# Mutating a nanobody against a TfoX/Sxy family protein

The target is a TfoX/Sxy family protein from an Alphaproteobacteria bacterium.

Target sequence: MPVSADFRDHLLDQLEPLGPVSARRMFGGAGLYYGSVMFALLINDVMYLKTNEASQDNFEAAGTEPFSYQRGDKQQALKTLWRVPDEVMDDSDDLLSWSRTAVDAALAASRAKSKSSKKKS

Starting nanobody, numbered sequentially along the chain: EVQLVESGGGTVQPGGSLRLSCEVSGTISDILESGWDRQAPGKQRELVATILDNGRTEYADSVKGRFAISRDKDKNTVYLEMNNLKPEDTAVYYCDVLAVLSDSGSLRLSWGQGTQVTVSS

Folding the sequences together gives this model.
């Protein structure tokens, strides 16, 4: 099921204090962007937030799971995007705090240094 | 649209090395995960290696310690260094990316056409 416009627009309103947050429609959902960098994925009215190694611990402690997708005959976990706990979704201050951390993780991944020239034709 | 072009395959003797390259192009806003699968004749396609957008890597048990995946973000190229090759590594190797497309906003798992690796004496 795709993400509802009401769910998406509600989240955008709640996340306004983060800064330049926008949504882009995607097949089956939406991506939330801080500027040009994606920090959240909305699929079937479920929100997934970008993680780094430290913030992933919070999602595991809350008992959520990473986004998964079909890869051949099996499900593959994408361990940099984790479902937001219902308790966080229900608390505007928590959602903003966890989302700010996700923005930081996404920005850090975006700035990750490219490997030096080990290229071959 | 996403295009993946693999290169670097070929025939090598046991114990030899090969470096596969995958150039990724198209209207992409985000690459969330990159990887290599392989398929030997008469076998199911299997995951070989993945690299996440934060640089974290995972490998199939059968290739750990022999294969290394890496990525050059500036050139949108994914590499697979294959060392100490064995006859069991003979397969068509496919590059893949899980990406958000900038023209459609689609989250899509895309695959290349494959490159043949043959390990024979």
């Amino acid at each position: 099921m795709p993400v509802s416009a009401d769910f998406r627009d509600h989240l955008l309103d709640q996340l306004e204090p983060l800064g330049p947050v926008s949504a882009r429609r995607m097949f089956g959902g939406a991506g939330l962007y801080y500027g040009s960098v994606m920090f959240a994925l909305l699929i079937n009215d479920v929100m997934y937030l970008k993680t780094n190694e430290a913030s992933q611990d919070n999602f595991e402690a809350a008992g959520t799971e990473p986004f998964s997708y079909q890869r051949g005959d099996k499900q593959q976990a994408l361990k940099t995007l984790w479902r937001v706990p219902d308790e966080v979704m229900d608390d505007s201050d928590d959602l903003l705090s966890w989302s700010r951390t996700a923005v930081d993780a996404a920005l850090a991944a975006s700035r990750a240094k490219s490997k030096s020239s080990k290229k071959k034709s | 649209e996403v295009q993946l072009v693999e290169s670097g395959g070929g025939t090598v003797q046991p114990g030899g090395s090969l470096r596969l390259s995958c150039e990724v192009s198209g209207t992409i806003s985000d690459i969330l995960e990159s990887g290599w699968d392989r398929q030997a004749p008469g076998k199911q396609r299997e995951l070989v290696a993945t690299i996440l957008d934060n640089g974290r890597t995972e490998y199939a048990d059968s290739v750990k310690g022999r294969f290394a995946i890496s990525r050059d973000k500036d050139k949108n190229t994914v590499y697979l260094e294959m060392n100490n090759l064995k006859p069991e590594d003979t397969a068509v190797y496919y590059c893949d990316v899980l990406a958000v497309l900038s023209d459609s906003g689609s989250l899509r798992l895309s695959w290349g056409q494959g490159t043949q690796v043959t390990v024979s004496s």

All structures and outcomes here come from computational predictions of the binding interface, not from measurements.

## Glu58 to Ala

Binder Glu58, in CDR2, forms a salt bridge with target Lys79. With alanine, predicted affinity decreases, and the starting design is retained. The mutant cannot be placed reliably on the target, plausibly because a methyl group cannot replace the charge pairing.

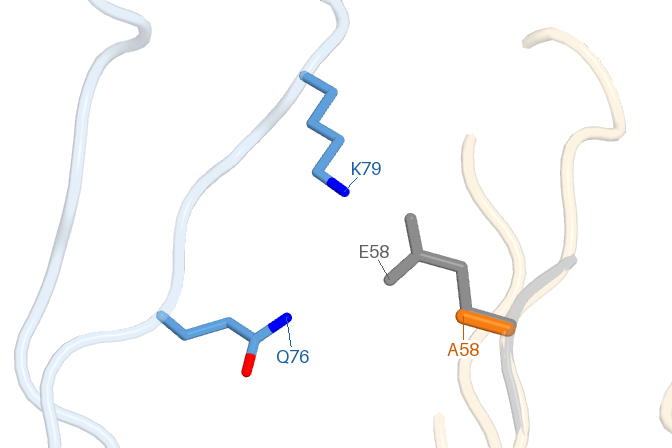
Glu58 to Ala overlaid on the earlier pose, with the old side chain gray, the new one orange, and target Gln76 and Lys79 blue. Dashes in these pictures mark polar contacts in a single prediction; the description keeps to bonds found in a majority of the models.

## Gly35 to Lys

Gly35, in the binder's CDR1, grazes target Arg71. The lysine mutant scores far below the starting design. Its binding position is uncertain, but a long, positive side chain may both crowd and repel the arginine.

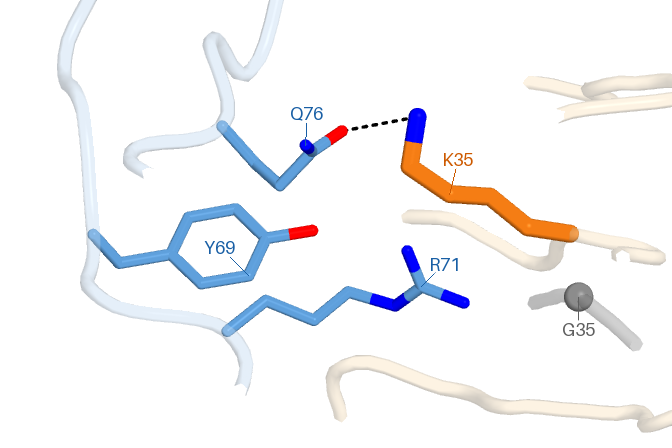
Gly35 to Lys, with target Tyr69, Arg71 and Gln76.

## Asp96 to Glu

The binder's Asp96, in CDR3, makes a salt bridge to target Arg71. Glutamate gives a poorer predicted binder, and no dependable model of the complex emerges. Since the charge is unchanged, the pairing probably depends on aspartate's shorter reach.

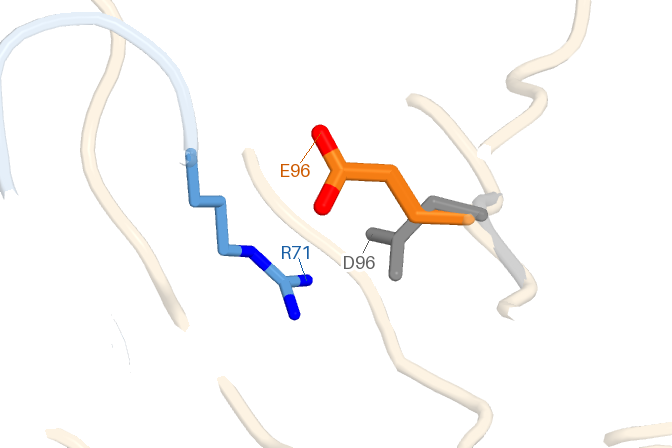
Asp96 to Glu overlaid on the earlier pose, with target Arg71.

## Asp53 to Glu

Binder Asp53, in CDR2, forms a salt bridge with target Lys50. Glutamate leaves predicted affinity about the same and is not adopted. It preserves the bridge and rests against the lysine, while binder Glu33 gains a salt bridge to target Arg71. The flexible lysine may accommodate either length of acid.

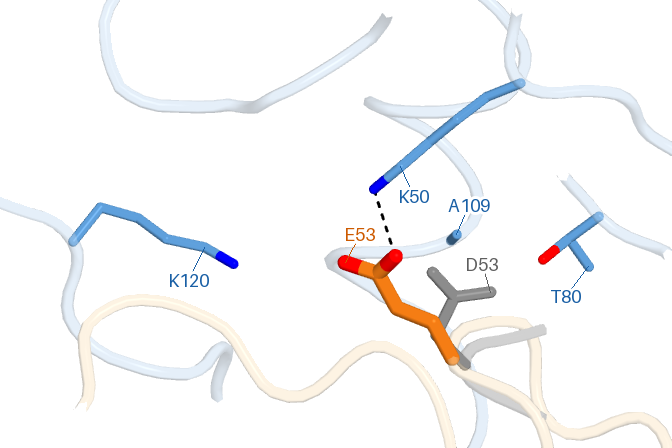
Asp53 to Glu, with target Lys50, Thr80, Ala109 and Lys120.

## Val100 to Tyr

Val100, in the binder's CDR3, lies against target Met26. With tyrosine, the modelled interface deteriorates. The new contacts cannot be assigned with confidence, though the large ring and its polar hydroxyl may fit this nonpolar spot poorly.

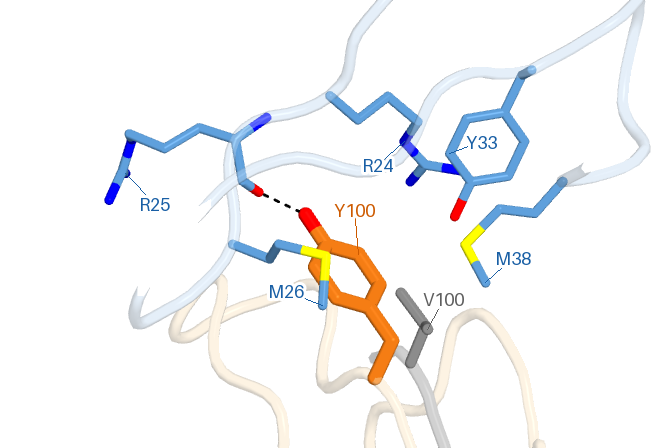
Val100 to Tyr, with target Arg24, Arg25, Met26, Tyr33 and Met38.

## Ser106 to Asp

Binder Ser106, in CDR3, makes only glancing contact with target Phe27. The aspartate mutant scores below the starting design. Its placement is unresolved; one possible cost is stripping water from a charge beside an aromatic ring.

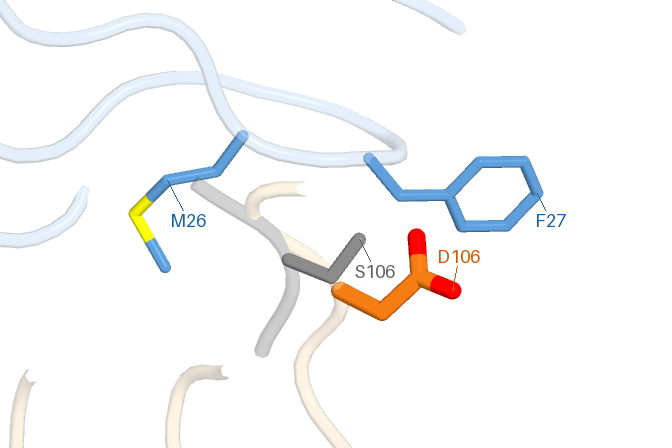
Ser106 to Asp, with target Met26 and Phe27.

## Asp30 to Thr

Asp30, in the binder's CDR1, hydrogen-bonds to target Tyr33. Predicted affinity decreases sharply with threonine, leaving the starting sequence as the best design so far. The mutant has no trustworthy bound arrangement. A carboxylate is a good acceptor for a tyrosine hydroxyl, and the shorter, neutral threonine probably cannot substitute.

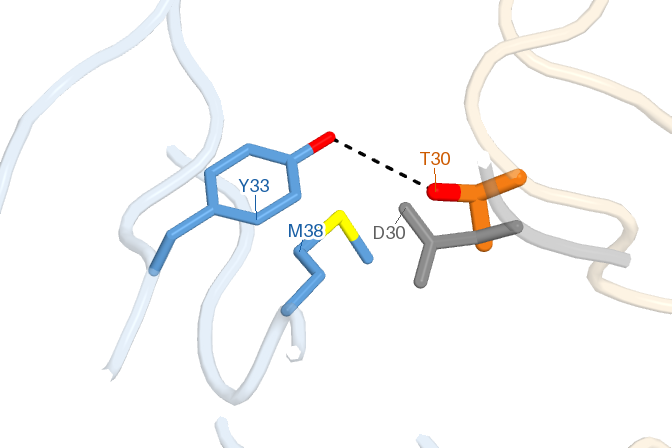
Asp30 to Thr, with target Tyr33 and Met38.

## Val100 to Ile

This mutation adds one carbon to binder Val100, the CDR3 residue touching target Met26. The modelled interface improves greatly, and the mutant becomes the best design so far.

Ile100 reaches target Met38 as well as Met26, although binder Leu32 loses contact with target Met38, and binder Leu47 with target Arg71. Taken with the tyrosine result, this suggests that the methionines favor a modestly larger aliphatic group rather than bulk in general.

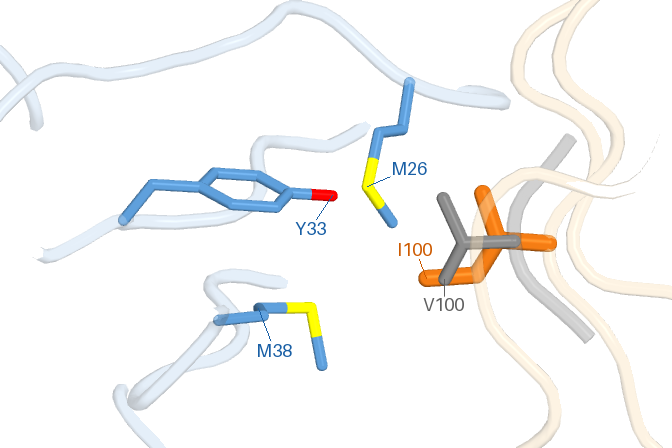
Val100 to Ile, with target Met26, Tyr33 and Met38.

## Leu107 to Ser

Binder Leu107, in CDR3, sits against target Phe67. The serine mutant is a much poorer predicted binder than the Ile100 design, so leucine stays. The prediction settles on no clear binding mode, perhaps because small, polar serine cannot cover the phenyl ring as leucine does.

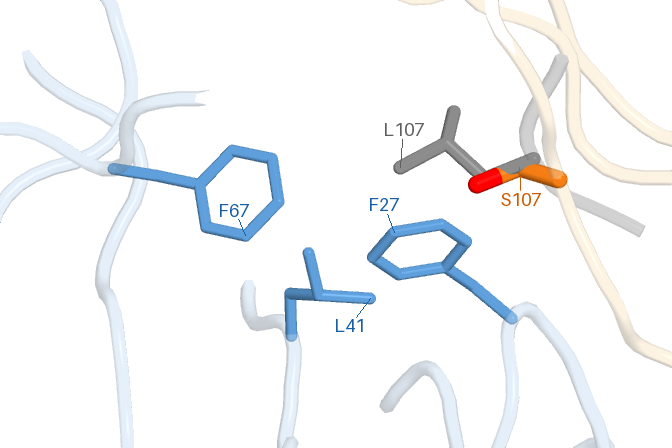
Leu107 to Ser, with target Phe27, Leu41 and Phe67.

## Asn54 to Asp

Asn54, in the binder's CDR2, rests against target Ala109. With aspartate, predicted affinity increases, and the mutation is carried forward alongside Ile100.

Asp54 only brushes target Thr51, Asn52, Thr80 and Ala109. However, binder Arg56 gains a hydrogen bond to the backbone of target Lys79 and no longer lies close to that lysine's positive charge. Binder Lys73 meanwhile loses its hydrogen bond to the backbone of target Ala109. The benefit may be indirect, with the new acid helping to orient Arg56.

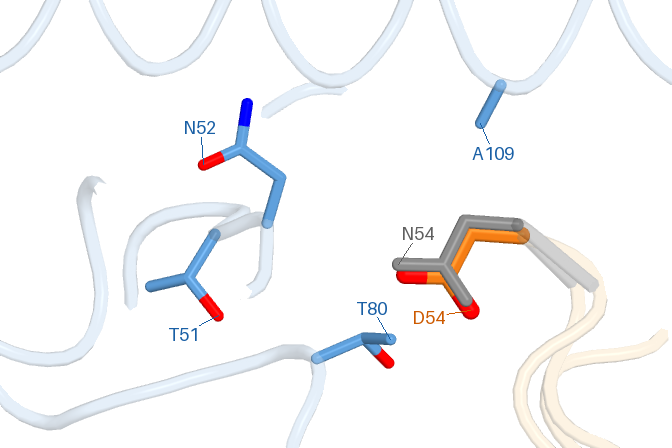
Asn54 to Asp, with target Thr51, Asn52, Thr80 and Ala109.

## Gly105 to Glu

Binder Gly105, in CDR3, shares a backbone-to-backbone hydrogen bond with target Phe27. The glutamate mutant scores about level with the best design so far and is not kept. The bond survives and the side chain meets target Met26, but placing a charge against a nonpolar residue may cancel the gain.

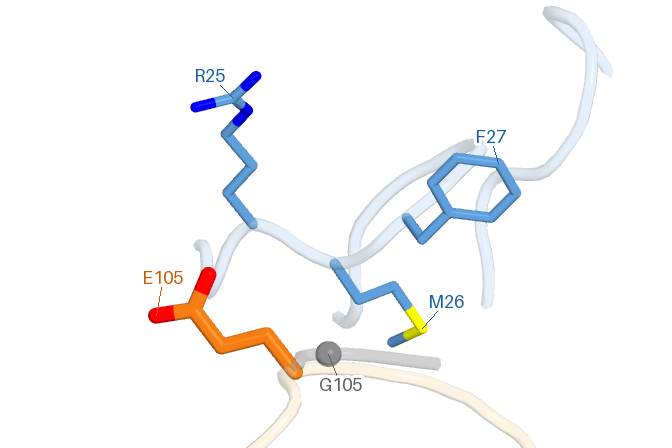
Gly105 to Glu, with target Arg25, Met26 and Phe27.

## Arg56 to Gln

The binder's Arg56, in CDR2, contacts target Glu53 and hydrogen-bonds to target Gln56 and the Lys79 backbone. With glutamine, the modelled interface deteriorates, and arginine is retained. Only the Glu53 contact remains, suggesting that glutamine is too short to reach the hydrogen-bond partners.

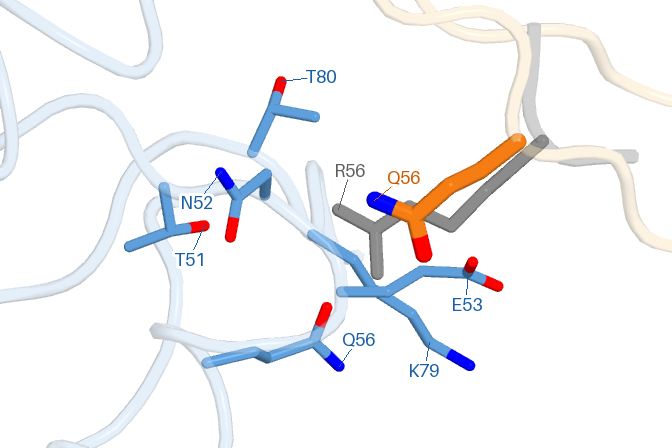
Arg56 to Gln, with target Glu53, Gln56, Lys79 and their neighbors.

## Gly105 to Pro

Proline replaces binder Gly105, the CDR3 residue whose backbone bonds to that of target Phe27. The mutant is a better predicted binder, so Pro105 joins Ile100 and Asp54.

Like glutamate, proline preserves the hydrogen bond and adds contact with target Met26. Its uncharged ring probably suits methionine better, and may also stiffen the loop in its bound shape.

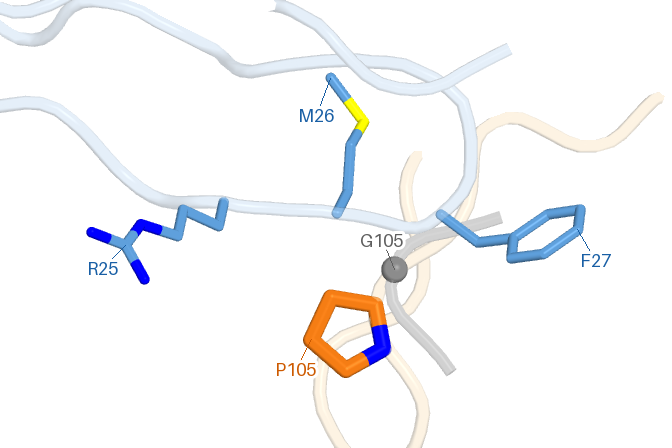
Gly105 to Pro, with target Arg25, Met26 and Phe27.

## Arg56 to Ser

Binder Arg56 now lies against target Asn52 and Glu53, still hydrogen-bonding to Gln56 and the Lys79 backbone. The serine mutant scores far below the best design so far. Ser56 makes no consistent target contact, presumably for lack of reach, and a new salt bridge from binder Glu33 to target Arg71 does not compensate.

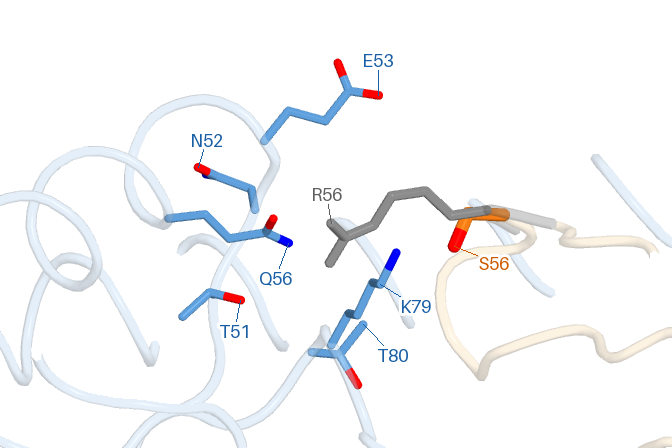
Arg56 to Ser, with target residues including Asn52, Glu53, Gln56 and Lys79.

## Arg56 to Lys

Another positive residue replaces binder Arg56 at its contacts with target Asn52, Glu53, Gln56 and Lys79. Predicted affinity decreases steeply, and arginine stays. Lys56 merely skims target Gln56. Charge alone thus seems insufficient: the site probably needs arginine's broad, flat guanidinium group, which donates hydrogen bonds from separate nitrogens.

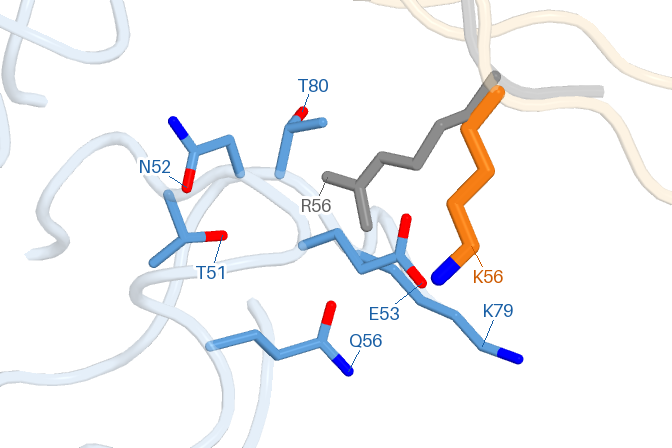
Arg56 to Lys, with target residues including Asn52, Glu53, Gln56 and Lys79.

## Tyr59 to Trp

Tyr59, in the binder's CDR2, has no persistent contact with the target. Tryptophan leaves predicted affinity essentially unchanged and is not adopted. The larger ring finds no regular partner either, which likely explains the indifference.

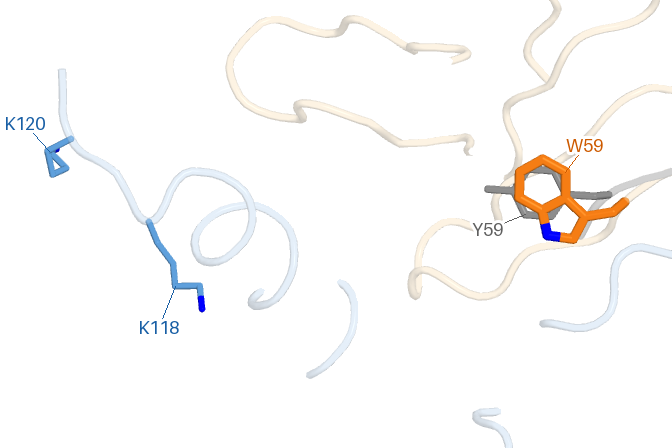
Tyr59 to Trp, with target Lys118 and Lys120.

## Asn54 to Asp, Val100 to Ile and Gly105 to Pro together

The best design overall carries these three mutations: EVQLVESGGGTVQPGGSLRLSCEVSGTISDILESGWDRQAPGKQRELVATILDDGRTEYADSVKGRFAISRDKDKNTVYLEMNNLKPEDTAVYYCDVLAILSDSPSLRLSWGQGTQVTVSS

It scores far above the starting nanobody, and its interface is predicted with confidence. The contacts that binder Leu32, Leu47 and Lys73 lose along the way are present again in this model.

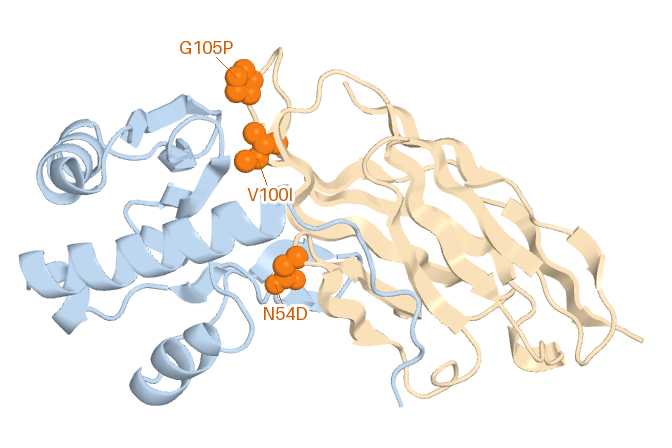
The final complex, with the target pale blue, the binder pale orange and the mutated side chains as orange spheres.

Against the target's nonpolar surface, the predictions favor hydrophobic CDR3 side chains of moderate size: Ile100 on target Met26 and Met38, Pro105 on Met26, and Leu107 on Phe67. Binder Leu32, Leu52, Leu98 and Leu109 add further packing, though no mutant tests them.

At the polar contacts, they favor binder Asp30 for target Tyr33, Asp96 for Arg71, Glu58 for Lys79, and either acid at binder position 53 for Lys50. Arginine outperforms every replacement tried at binder position 56, possibly with help from Asp54.

The predictions disfavor removing the binder's acids at 30 or 58, lengthening the one at 96, or introducing lysine at 35, tyrosine at 100, aspartate at 106 or serine at 107. The modelled interface appears to reward the right length and shape as well as the right charge.